The target was a VRR-NUC domain-containing protein from Bacteroidota.

Target sequence: MNGFEERVINEIGNMTNIAFWTRNIERKGFRINGFVNHYPDFIIQTKSGKTILLETKGDHLDAEPKIRLGGLWAGKAGNNYRYFMVYERRTVDGAYKLEDFINIIKDI

Starting binder sequence: MSKYEELLEALRMLSEDPRLPEAVREFMRNQLERFESSSEGDVSEDFLQLMMFTVRAAAERIRNQ

This is the structural model for those sequences.
């Protein structure tokens, strides 16, 4: 787990609305299937009964296929499921800066 | 036993397991109620697999205590 991933999940794990979270493992864990195979970094359950798939990218480029696939997945999944791609500082269409994500997830 | 029935049994067991924190048991109970109100054919394979992953992850935490 890299430093950005660790910071993100530590902050989430300290939120009062989170029931628990699990690190997802490539090839063993949950996979979103489509034009690519996508294993999100974390799977998070809230006390309100929602399940959140979280991918963290820091400031890396080239996340567009996963953003697109995650968005399609969430659109089919319905209200009880959310997908977020999170960058530390970059503004990317379909993804979130860390600050914005934190403000959103604490109210799920 | 179908995957759906396996999921319901696992949710029931974990919702009552005192080795899990109350928030986790509450989550499992809420999922159980949601799936029991649905017919088996209304639950997609993707969401079955996601929930099976979730119950397995919770069970693994008990085993690793």
């Amino acid at each position: 787990m890299n430093g950005f991933e660790e910071r993100v999940i530590n902050e989430i794990g300290n939120m009062t609305n989170i029931a628990f979270w699990t690190r997802n493992i490539e090839r063993k864990g949950f996979r979103i299937n489509g034009f690519v195979n996508h294993y999100p970094d974390f799977i998070i359950q809230t006390k309100s009964g929602k399940t959140i798939l979280l991918e963290t990218k820091g400031d890396h480029l080239d996340a567009e296929p996963k953003i697109r696939l995650g968005g399609l997945w969430a659109g089919k999944a319905g209200n009880n499921y959310r997908y977020f791609m999170v960058y530390e500082r970059r503004t990317v269409d379909g993804a979130y800066k860390l600050e914005d994500f934190i403000n959103i997830i604490k109210d799920i | 036993m179908s995957k759906y029935e396996e999921l319901l049994e696992a949710l029931r067991m974990l919702s009552e397991d005192p080795r899990l924190p109350e928030a986790v048991r509450e989550f499992m109970r809420n999922q159980l109620e949601r799936f029991e109100s649905s017919s088996e054919g209304d639950v997609s394979e993707d969401f079955l697999q996601l929930m099976m992953f979730t119950v397995r992850a919770a069970a693994e935490r008990i085993r690793n205590q």

All structures and binding effects described here are computational predictions that only experiments could confirm.

## Variant 1: Arg34Leu and Leu50Glu

The binder substitutions Arg34Leu in helix 2 and Leu50Glu in helix 3 were together predicted to be strongly deleterious. Arg34 had hydrogen-bonded to the backbone of target Gly49 and rested against Asn80, while Leu50 had nestled among target Phe30, Ile43, Thr51, Trp73 and Tyr81. The variant could not be placed reliably, so its contacts were unknown. A charge in that largely nonpolar pocket was probably costly, though losing the arginine may also have mattered. The starting sequence remained the working design.

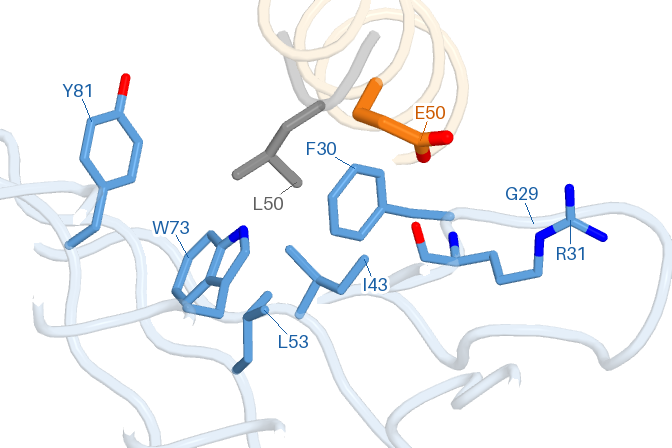
Leu50Glu is overlaid on the earlier pose near target Phe30, Ile43, Trp73 and Tyr81, with the old side chain gray, the new one orange and target residues blue. Only one of the repeated predictions is pictured each time, with dashes for its possible hydrogen bonds; the text counts only contacts that most of the models share.

## Variant 2: Ala23Pro

Ala23Pro, in binder helix 2, ranked worse and was set aside. Both residues lay against target Ala19 and Lys47, so the contacts did not explain the difference. Proline lacks the backbone NH used in helical hydrogen bonding and restricts local geometry, which may have suited this site poorly.

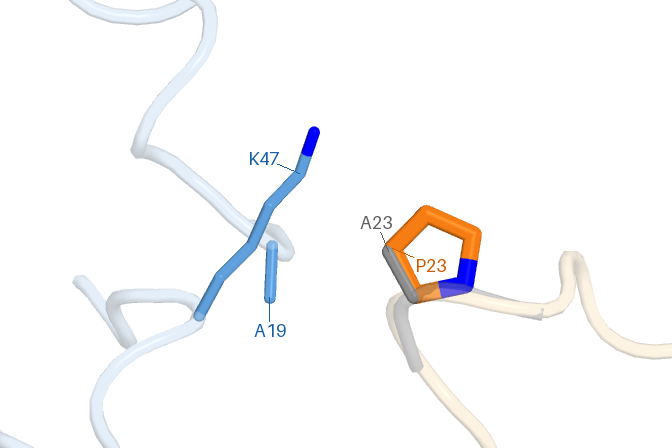
Ala23Pro is shown beside target Ala19 and Lys47.

## Variant 3: Ala57Thr

Predicted affinity fell with Ala57Thr in helix 3, and alanine was retained. Either side chain touched target Thr22, but contacts changed elsewhere. Binder Asp46 and Phe53 reached target Phe30 and Asn24, respectively, while binder Phe27 and Gln31 lost target Gly49, and binder Leu50 lost target Thr51. The larger, polar threonine may have subtly altered how the helices sat.

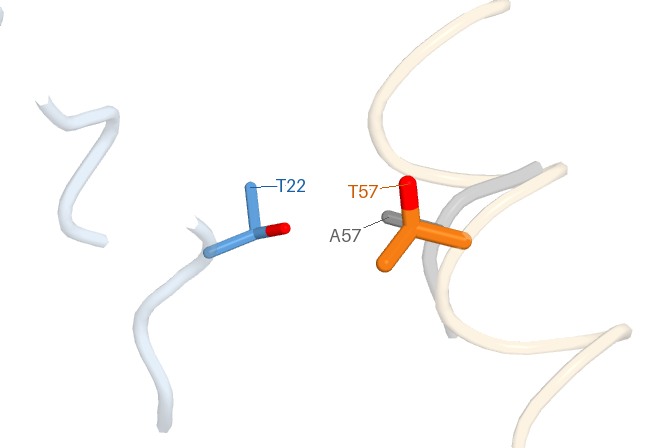
Ala57Thr is shown next to target Thr22.

## Variant 4: Asn30Ser

Asn30Ser in helix 2 was predicted to be beneficial and entered the working design. Asparagine had only grazed target Lys47, and serine made similarly marginal contact with target Gly49. Such faint contacts offered no clear reason for the gain.

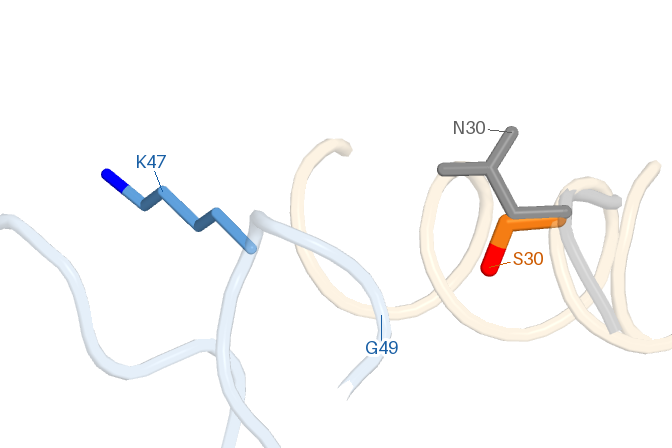
Asn30Ser appears with target Lys47 and Gly49.

## Variant 5: Val24Gln and Arg34Tyr

The calculation strongly disfavored the helix 2 pair Val24Gln and Arg34Tyr, and neither was kept. Glutamine still met target Phe20, but put a polar amide where valine had offered a nonpolar surface. Tyrosine only brushed target Asn80, giving up arginine's hydrogen bonds to that residue and the Gly49 backbone. Either change could have driven the loss.

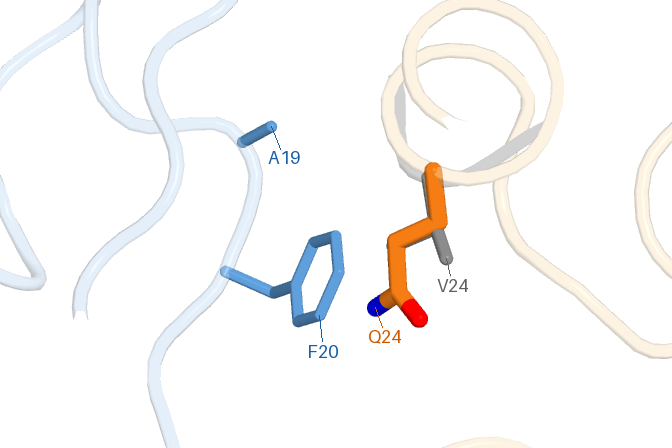
Val24Gln is drawn with target Ala19 and Phe20.

## Variant 6: Phe47Tyr and Leu50Met

Combining Phe47Tyr and Leu50Met in helix 3 ranked far worse, leaving the working design unchanged. Binder Phe47 had contacted target Trp73, Ala77 and Tyr81, whereas tyrosine kept only Tyr81. Methionine stayed in leucine's pocket but no longer reached target Leu53 or Trp73. Helix 2 also lost contacts with target Ala19 and Gly49, suggesting that these seemingly conservative substitutions disturbed the fit more widely.

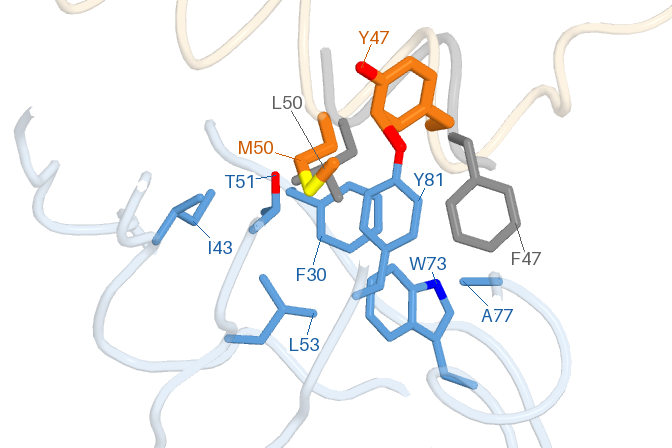
Leu50Met and Phe47Tyr are shown among target Phe30, Ile43, Leu53, Trp73, Ala77 and Tyr81.

## Variant 7: Val24Ile and Phe53Tyr

With Val24Ile in helix 2 and Phe53Tyr in helix 3, predicted affinity fell sharply, and both were discarded. Isoleucine preserved valine's contact with target Phe20. Tyrosine hydrogen-bonded to the backbone of target Arg23 and Ile25 and touched Asn24, but surrendered phenylalanine's contacts with Thr22 and Phe30. Binder Ala23, Phe27 and Met28 also lost contacts, so poorer packing may have outweighed the new bonds.

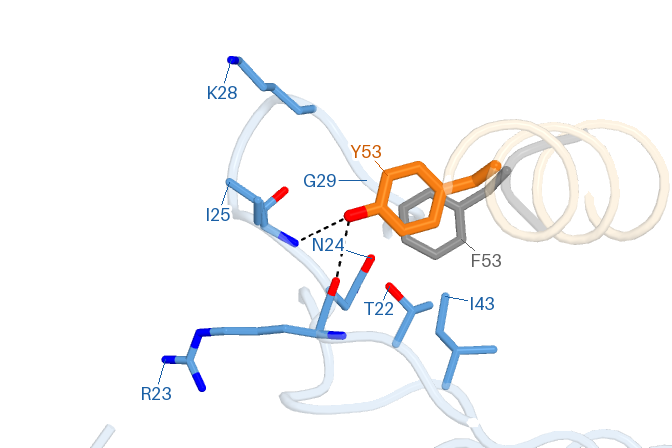
Phe53Tyr is shown with target Thr22, Arg23, Asn24, Ile25, Gly29 and Ile43.

## Variant 8: Ser30Ile and Leu50Ile

Ser30Ile with Leu50Ile was predicted to be roughly neutral and was not carried forward. Binder Ile30 settled against target Gly49, which serine had hardly reached. Binder Ile50 retained target Phe30, Ile43 and Tyr81 but lost Thr51, Leu53 and Trp73, plausibly because isoleucine branches closer to the backbone than leucine. A gain and a loss may have cancelled, though neither substitution was tested alone.

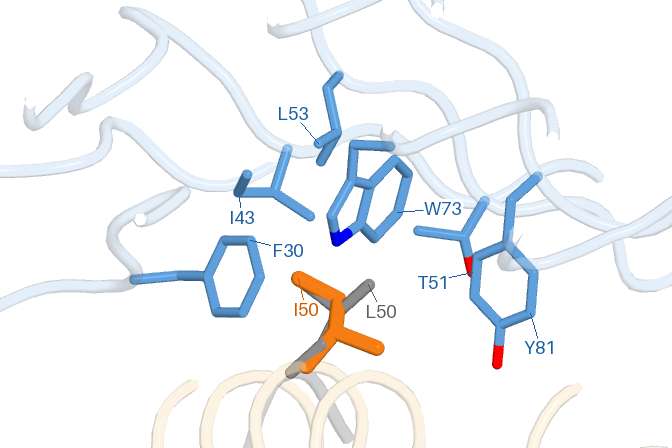
Leu50Ile appears among target Phe30, Ile43, Thr51, Leu53, Trp73 and Tyr81.

## Variant 9: Ala23Pro and Asp46Pro

Ala23Pro paired with Asp46Pro, in helix 3, was disfavored by the calculation and dropped. Binder Pro23 kept alanine's contacts with target Ala19 and Lys47. Binder Asp46 had skimmed target Phe30 and Asn33, and proline skimmed only Phe30. Since Ala23Pro had ranked worse by itself, it could have accounted for this result.

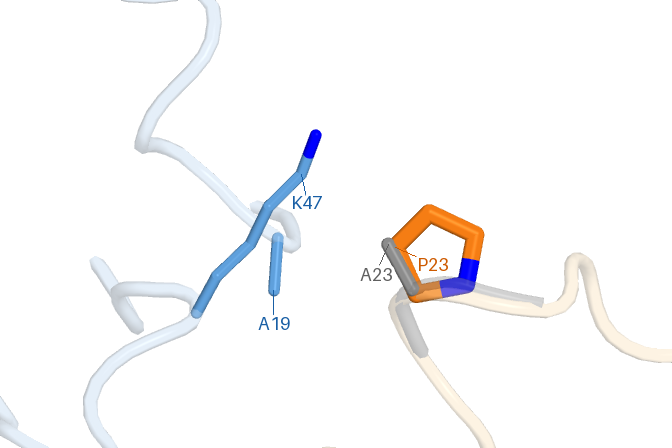
Ala23Pro is drawn against target Ala19 and Lys47.

## Variant 10: Phe27Tyr and Gln31Arg

The helix 2 substitutions Phe27Tyr and Gln31Arg ranked far worse and were rejected. Binder Phe27 had lain against target Phe20, Gln45 and Gly49; tyrosine exchanged Gly49 for Ala19 and hydrogen-bonded to Gln45. Arginine kept glutamine's bond to the target Gly49 backbone and added one to Thr51. Elsewhere, binder Arg34 and Phe53 lost packing against target Asn80 and Phe30, respectively. Polar groups must shed water to bond across an interface, which may be why the added bonds did not compensate.

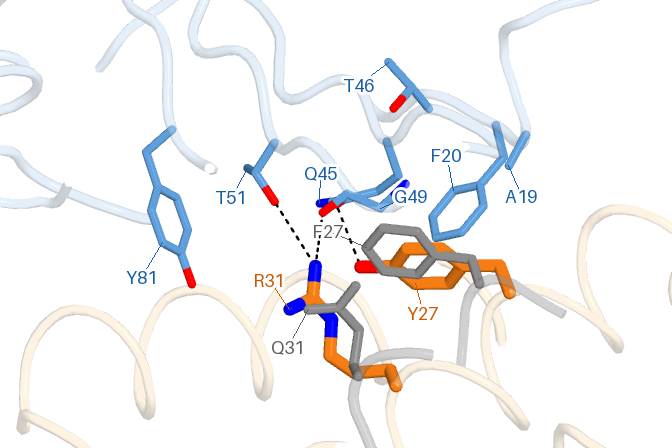
Phe27Tyr and Gln31Arg are shown with target Ala19, Phe20, Gln45, Gly49 and Thr51.

## Variant 11: Phe53Tyr

On its own, Phe53Tyr was predicted to be deleterious, so phenylalanine stayed. Tyrosine again bonded to the backbone of target Arg23 and Ile25, gained Asn24 and lost Phe30, this time keeping Thr22. Accommodating the hydroxyl may have drawn the ring away from a useful aromatic neighbor. The larger drop in variant 7 suggested that Val24Ile had added a penalty there.

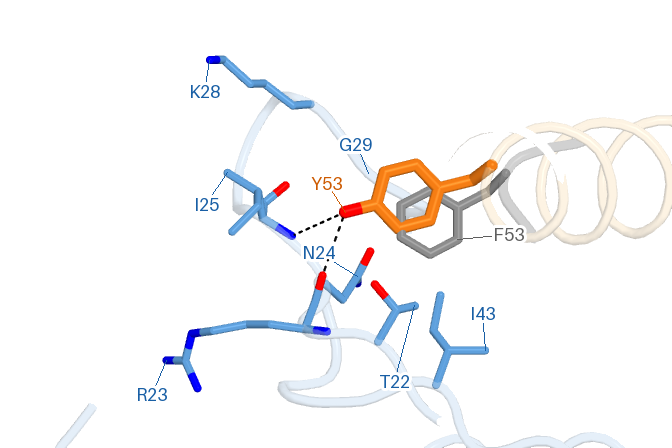
Phe53Tyr appears beside target Thr22, Arg23, Asn24, Ile25, Gly29 and Ile43.

## Variant 12: Phe27Trp and Phe53Ile

Predicted affinity was essentially unchanged by Phe27Trp with Phe53Ile, and the pair was not adopted. Tryptophan kept target Gln45 and gained Ala19 in place of Phe20 and Gly49. Isoleucine held target Gly29, Phe30 and Ile43 but lost Thr22. Other contacts were traded too: binder Asp46 gained a hydrogen bond to target Trp73, while binder Gln31 lost its bond to target Gly49. These hydrophobic replacements thus appeared tolerable, at least together.

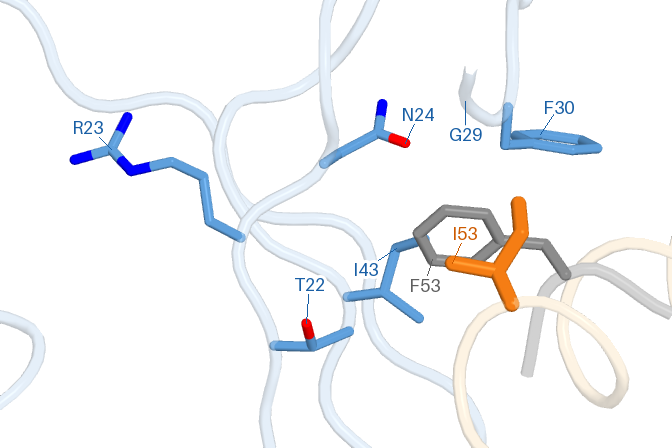
Phe53Ile is shown near target Thr22, Gly29, Phe30 and Ile43.

## Variant 13: Phe27Arg

Phe27Arg was strongly disfavored by the calculation and went no further. Arginine left target Phe20 and Gln45, instead touching Asn80 and hydrogen-bonding to Tyr81 and the Gly49 backbone. The binder shifted, and its Val24 and Met28 also came away from target Phe20. The phenylalanine ring had probably helped seat helix 2 on this nonpolar patch.

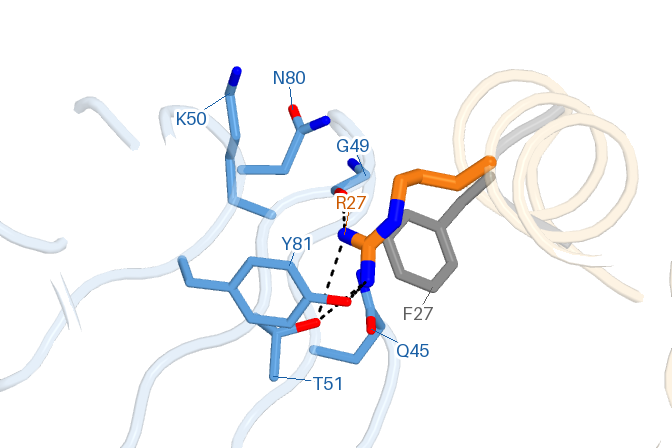
Phe27Arg is shown with the old binder overlaid on the new pose, near target Gln45, Gly49, Asn80 and Tyr81.

## Variant 14: Gln31Thr and Arg34Asn

Gln31Thr and Arg34Asn together caused a large fall in predicted affinity and were not retained. Both original residues had hydrogen-bonded to the backbone of target Gly49, and arginine also to Asn80. Their replacements made only glancing contacts, and the binder moved, losing some packing against target Phe20, Thr22 and Phe30. Although still polar, the new side chains were probably too short to bridge the gap.

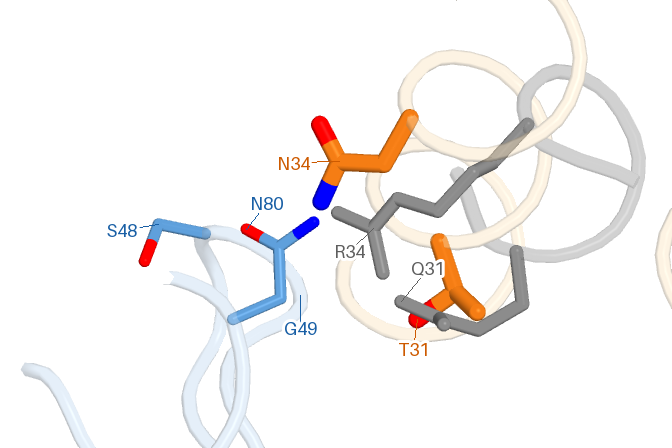
Arg34Asn and Gln31Thr are drawn with target Ser48, Gly49 and Asn80.

## Variant 15: Ser30Ile and Thr54Val

Predicted affinity rose with Ser30Ile and Thr54Val, and both joined the working design. Isoleucine again made fuller contact with target Gly49. In helix 3, valine preserved threonine's packing against target Phe20 and Gln45 without the hydrogen bond to Gln45. The two side chains have similar shapes, so a methyl may have suited this spot beside an aromatic ring better than a hydroxyl. Neither substitution could be credited separately.

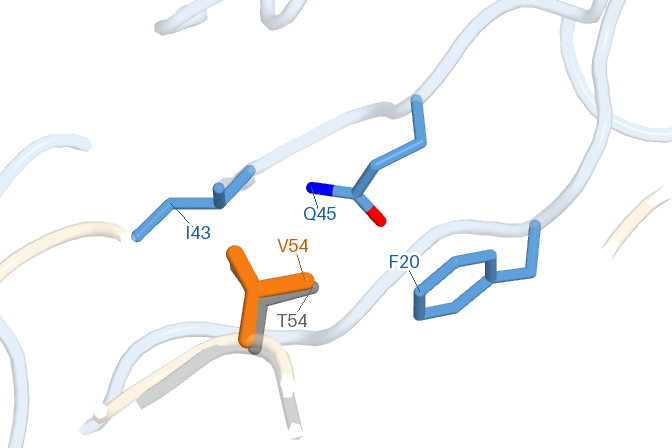
Thr54Val is shown with target Phe20, Ile43 and Gln45.

## Variant 16: Phe27His

Phe27His ranked worse than the new working design and was left out. Histidine maintained contact with target Gln45 and Gly49 and hydrogen-bonded to the Thr46 backbone, but lost Phe20. Its smaller, more polar ring probably offered less hydrophobic surface than phenylalanine or the tryptophan of variant 12.

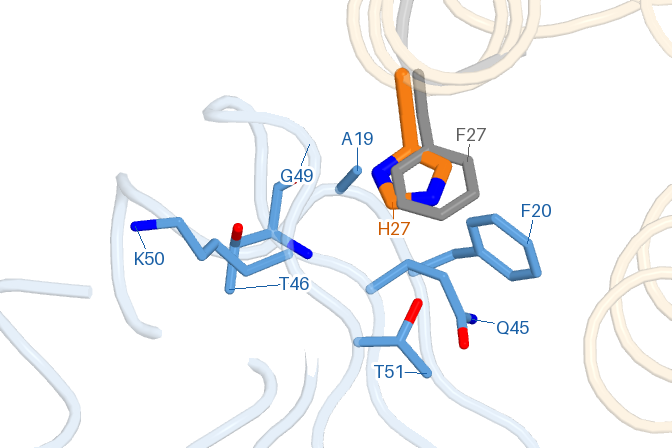
Phe27His appears with target Phe20, Gln45, Thr46 and Gly49.

## Variant 17: Phe47Ala and Ala57Val

The calculation favored Phe47Ala with Ala57Val, and this variant became the working design. Binder Ala47 kept target Tyr81 but released Trp73 and Ala77. Its neighbors covered that surface instead: binder Asp46 met target Trp73, and binder Ser44 touched target Ala77 and hydrogen-bonded to the Lys76 backbone. Val57, like alanine, contacted target Thr22, while lacking the hydroxyl of the threonine in variant 3. The gain may have come from the rearrangement, the added nonpolar bulk at position 57, or both.

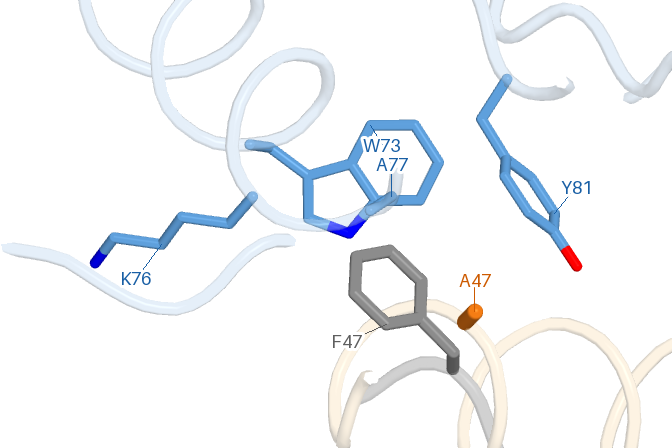
Phe47Ala is shown beside target Trp73, Lys76, Ala77 and Tyr81.

## Variant 18: Asp46Pro

Asp46Pro alone was predicted to be about neutral, and aspartate remained. Proline kept the contacts with target Trp73 and Ala77 and added Lys76. Position 46 lay near the start of helix 3, where a missing backbone NH generally costs little, which may explain the tolerance.

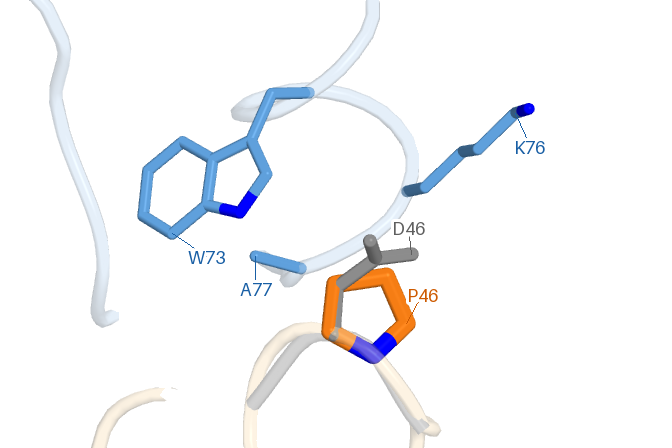
Asp46Pro is drawn with target Trp73, Lys76 and Ala77.

## Variant 19: Ala23Pro and Met51Leu

Ala23Pro with Met51Leu in helix 3 was predicted to be deleterious, so the working design stood. Proline once more preserved the contacts with target Ala19 and Lys47. Methionine had rested against target Tyr81, whereas leucine only grazed it and Thr51, and binder Arg61 lost a hydrogen bond to target Thr22. Given the earlier penalty for Ala23Pro, the contribution of Met51Leu remained uncertain.

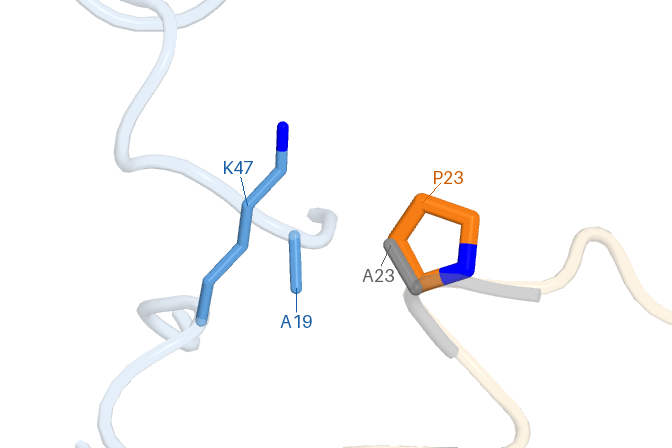
Ala23Pro appears alongside target Ala19 and Lys47.

## The final design and its interface

The best design was variant 17, which ranked far better than the start and differed from it by Asn30Ile, Phe47Ala, Thr54Val and Ala57Val.

Final binder sequence: MSKYEELLEALRMLSEDPRLPEAVREFMRIQLERFESSSEGDVSEDALQLMMFVVRVAAERIRNQ

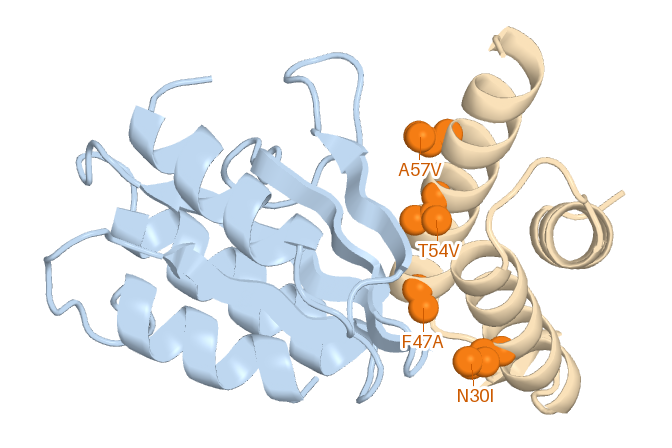
The whole final complex is shown with the target pale blue, the binder pale orange and the side chains that differ from the start as orange spheres.

The predictions favored a largely nonpolar face on binder helix 3. At its center, Leu50 filled the pocket formed by target Phe30, Ile43, Thr51, Leu53, Trp73 and Tyr81, and a hydrophobic residue at position 53 covered target Gly29, Phe30 and Ile43. Binder Val54 against target Phe20 and Gln45, Val57 against target Thr22 and a small Ala47 beside target Tyr81 were each favored as part of a pair. Binder Ser44 and Arg61 flanked this face with hydrogen bonds, though neither was varied.

On helix 2, the predictions favored Ala23, with Val24 and a hydrophobic aromatic ring at position 27 near target Phe20. The best-ranked arrangement also placed binder Ile30 against target Gly49 and kept the long polar side chains of Gln31 and Arg34 within reach of that glycine's backbone.

The calculation disfavored proline at binder position 23, arginine or histidine at 27, tyrosine at 53 and threonine at 57, along with pairs that replaced Val24 or Arg34 or put glutamate or methionine at 50. Overall, it favored preserving nonpolar packing and the existing bonds to target Gly49 over introducing polar side chains to gain new hydrogen bonds.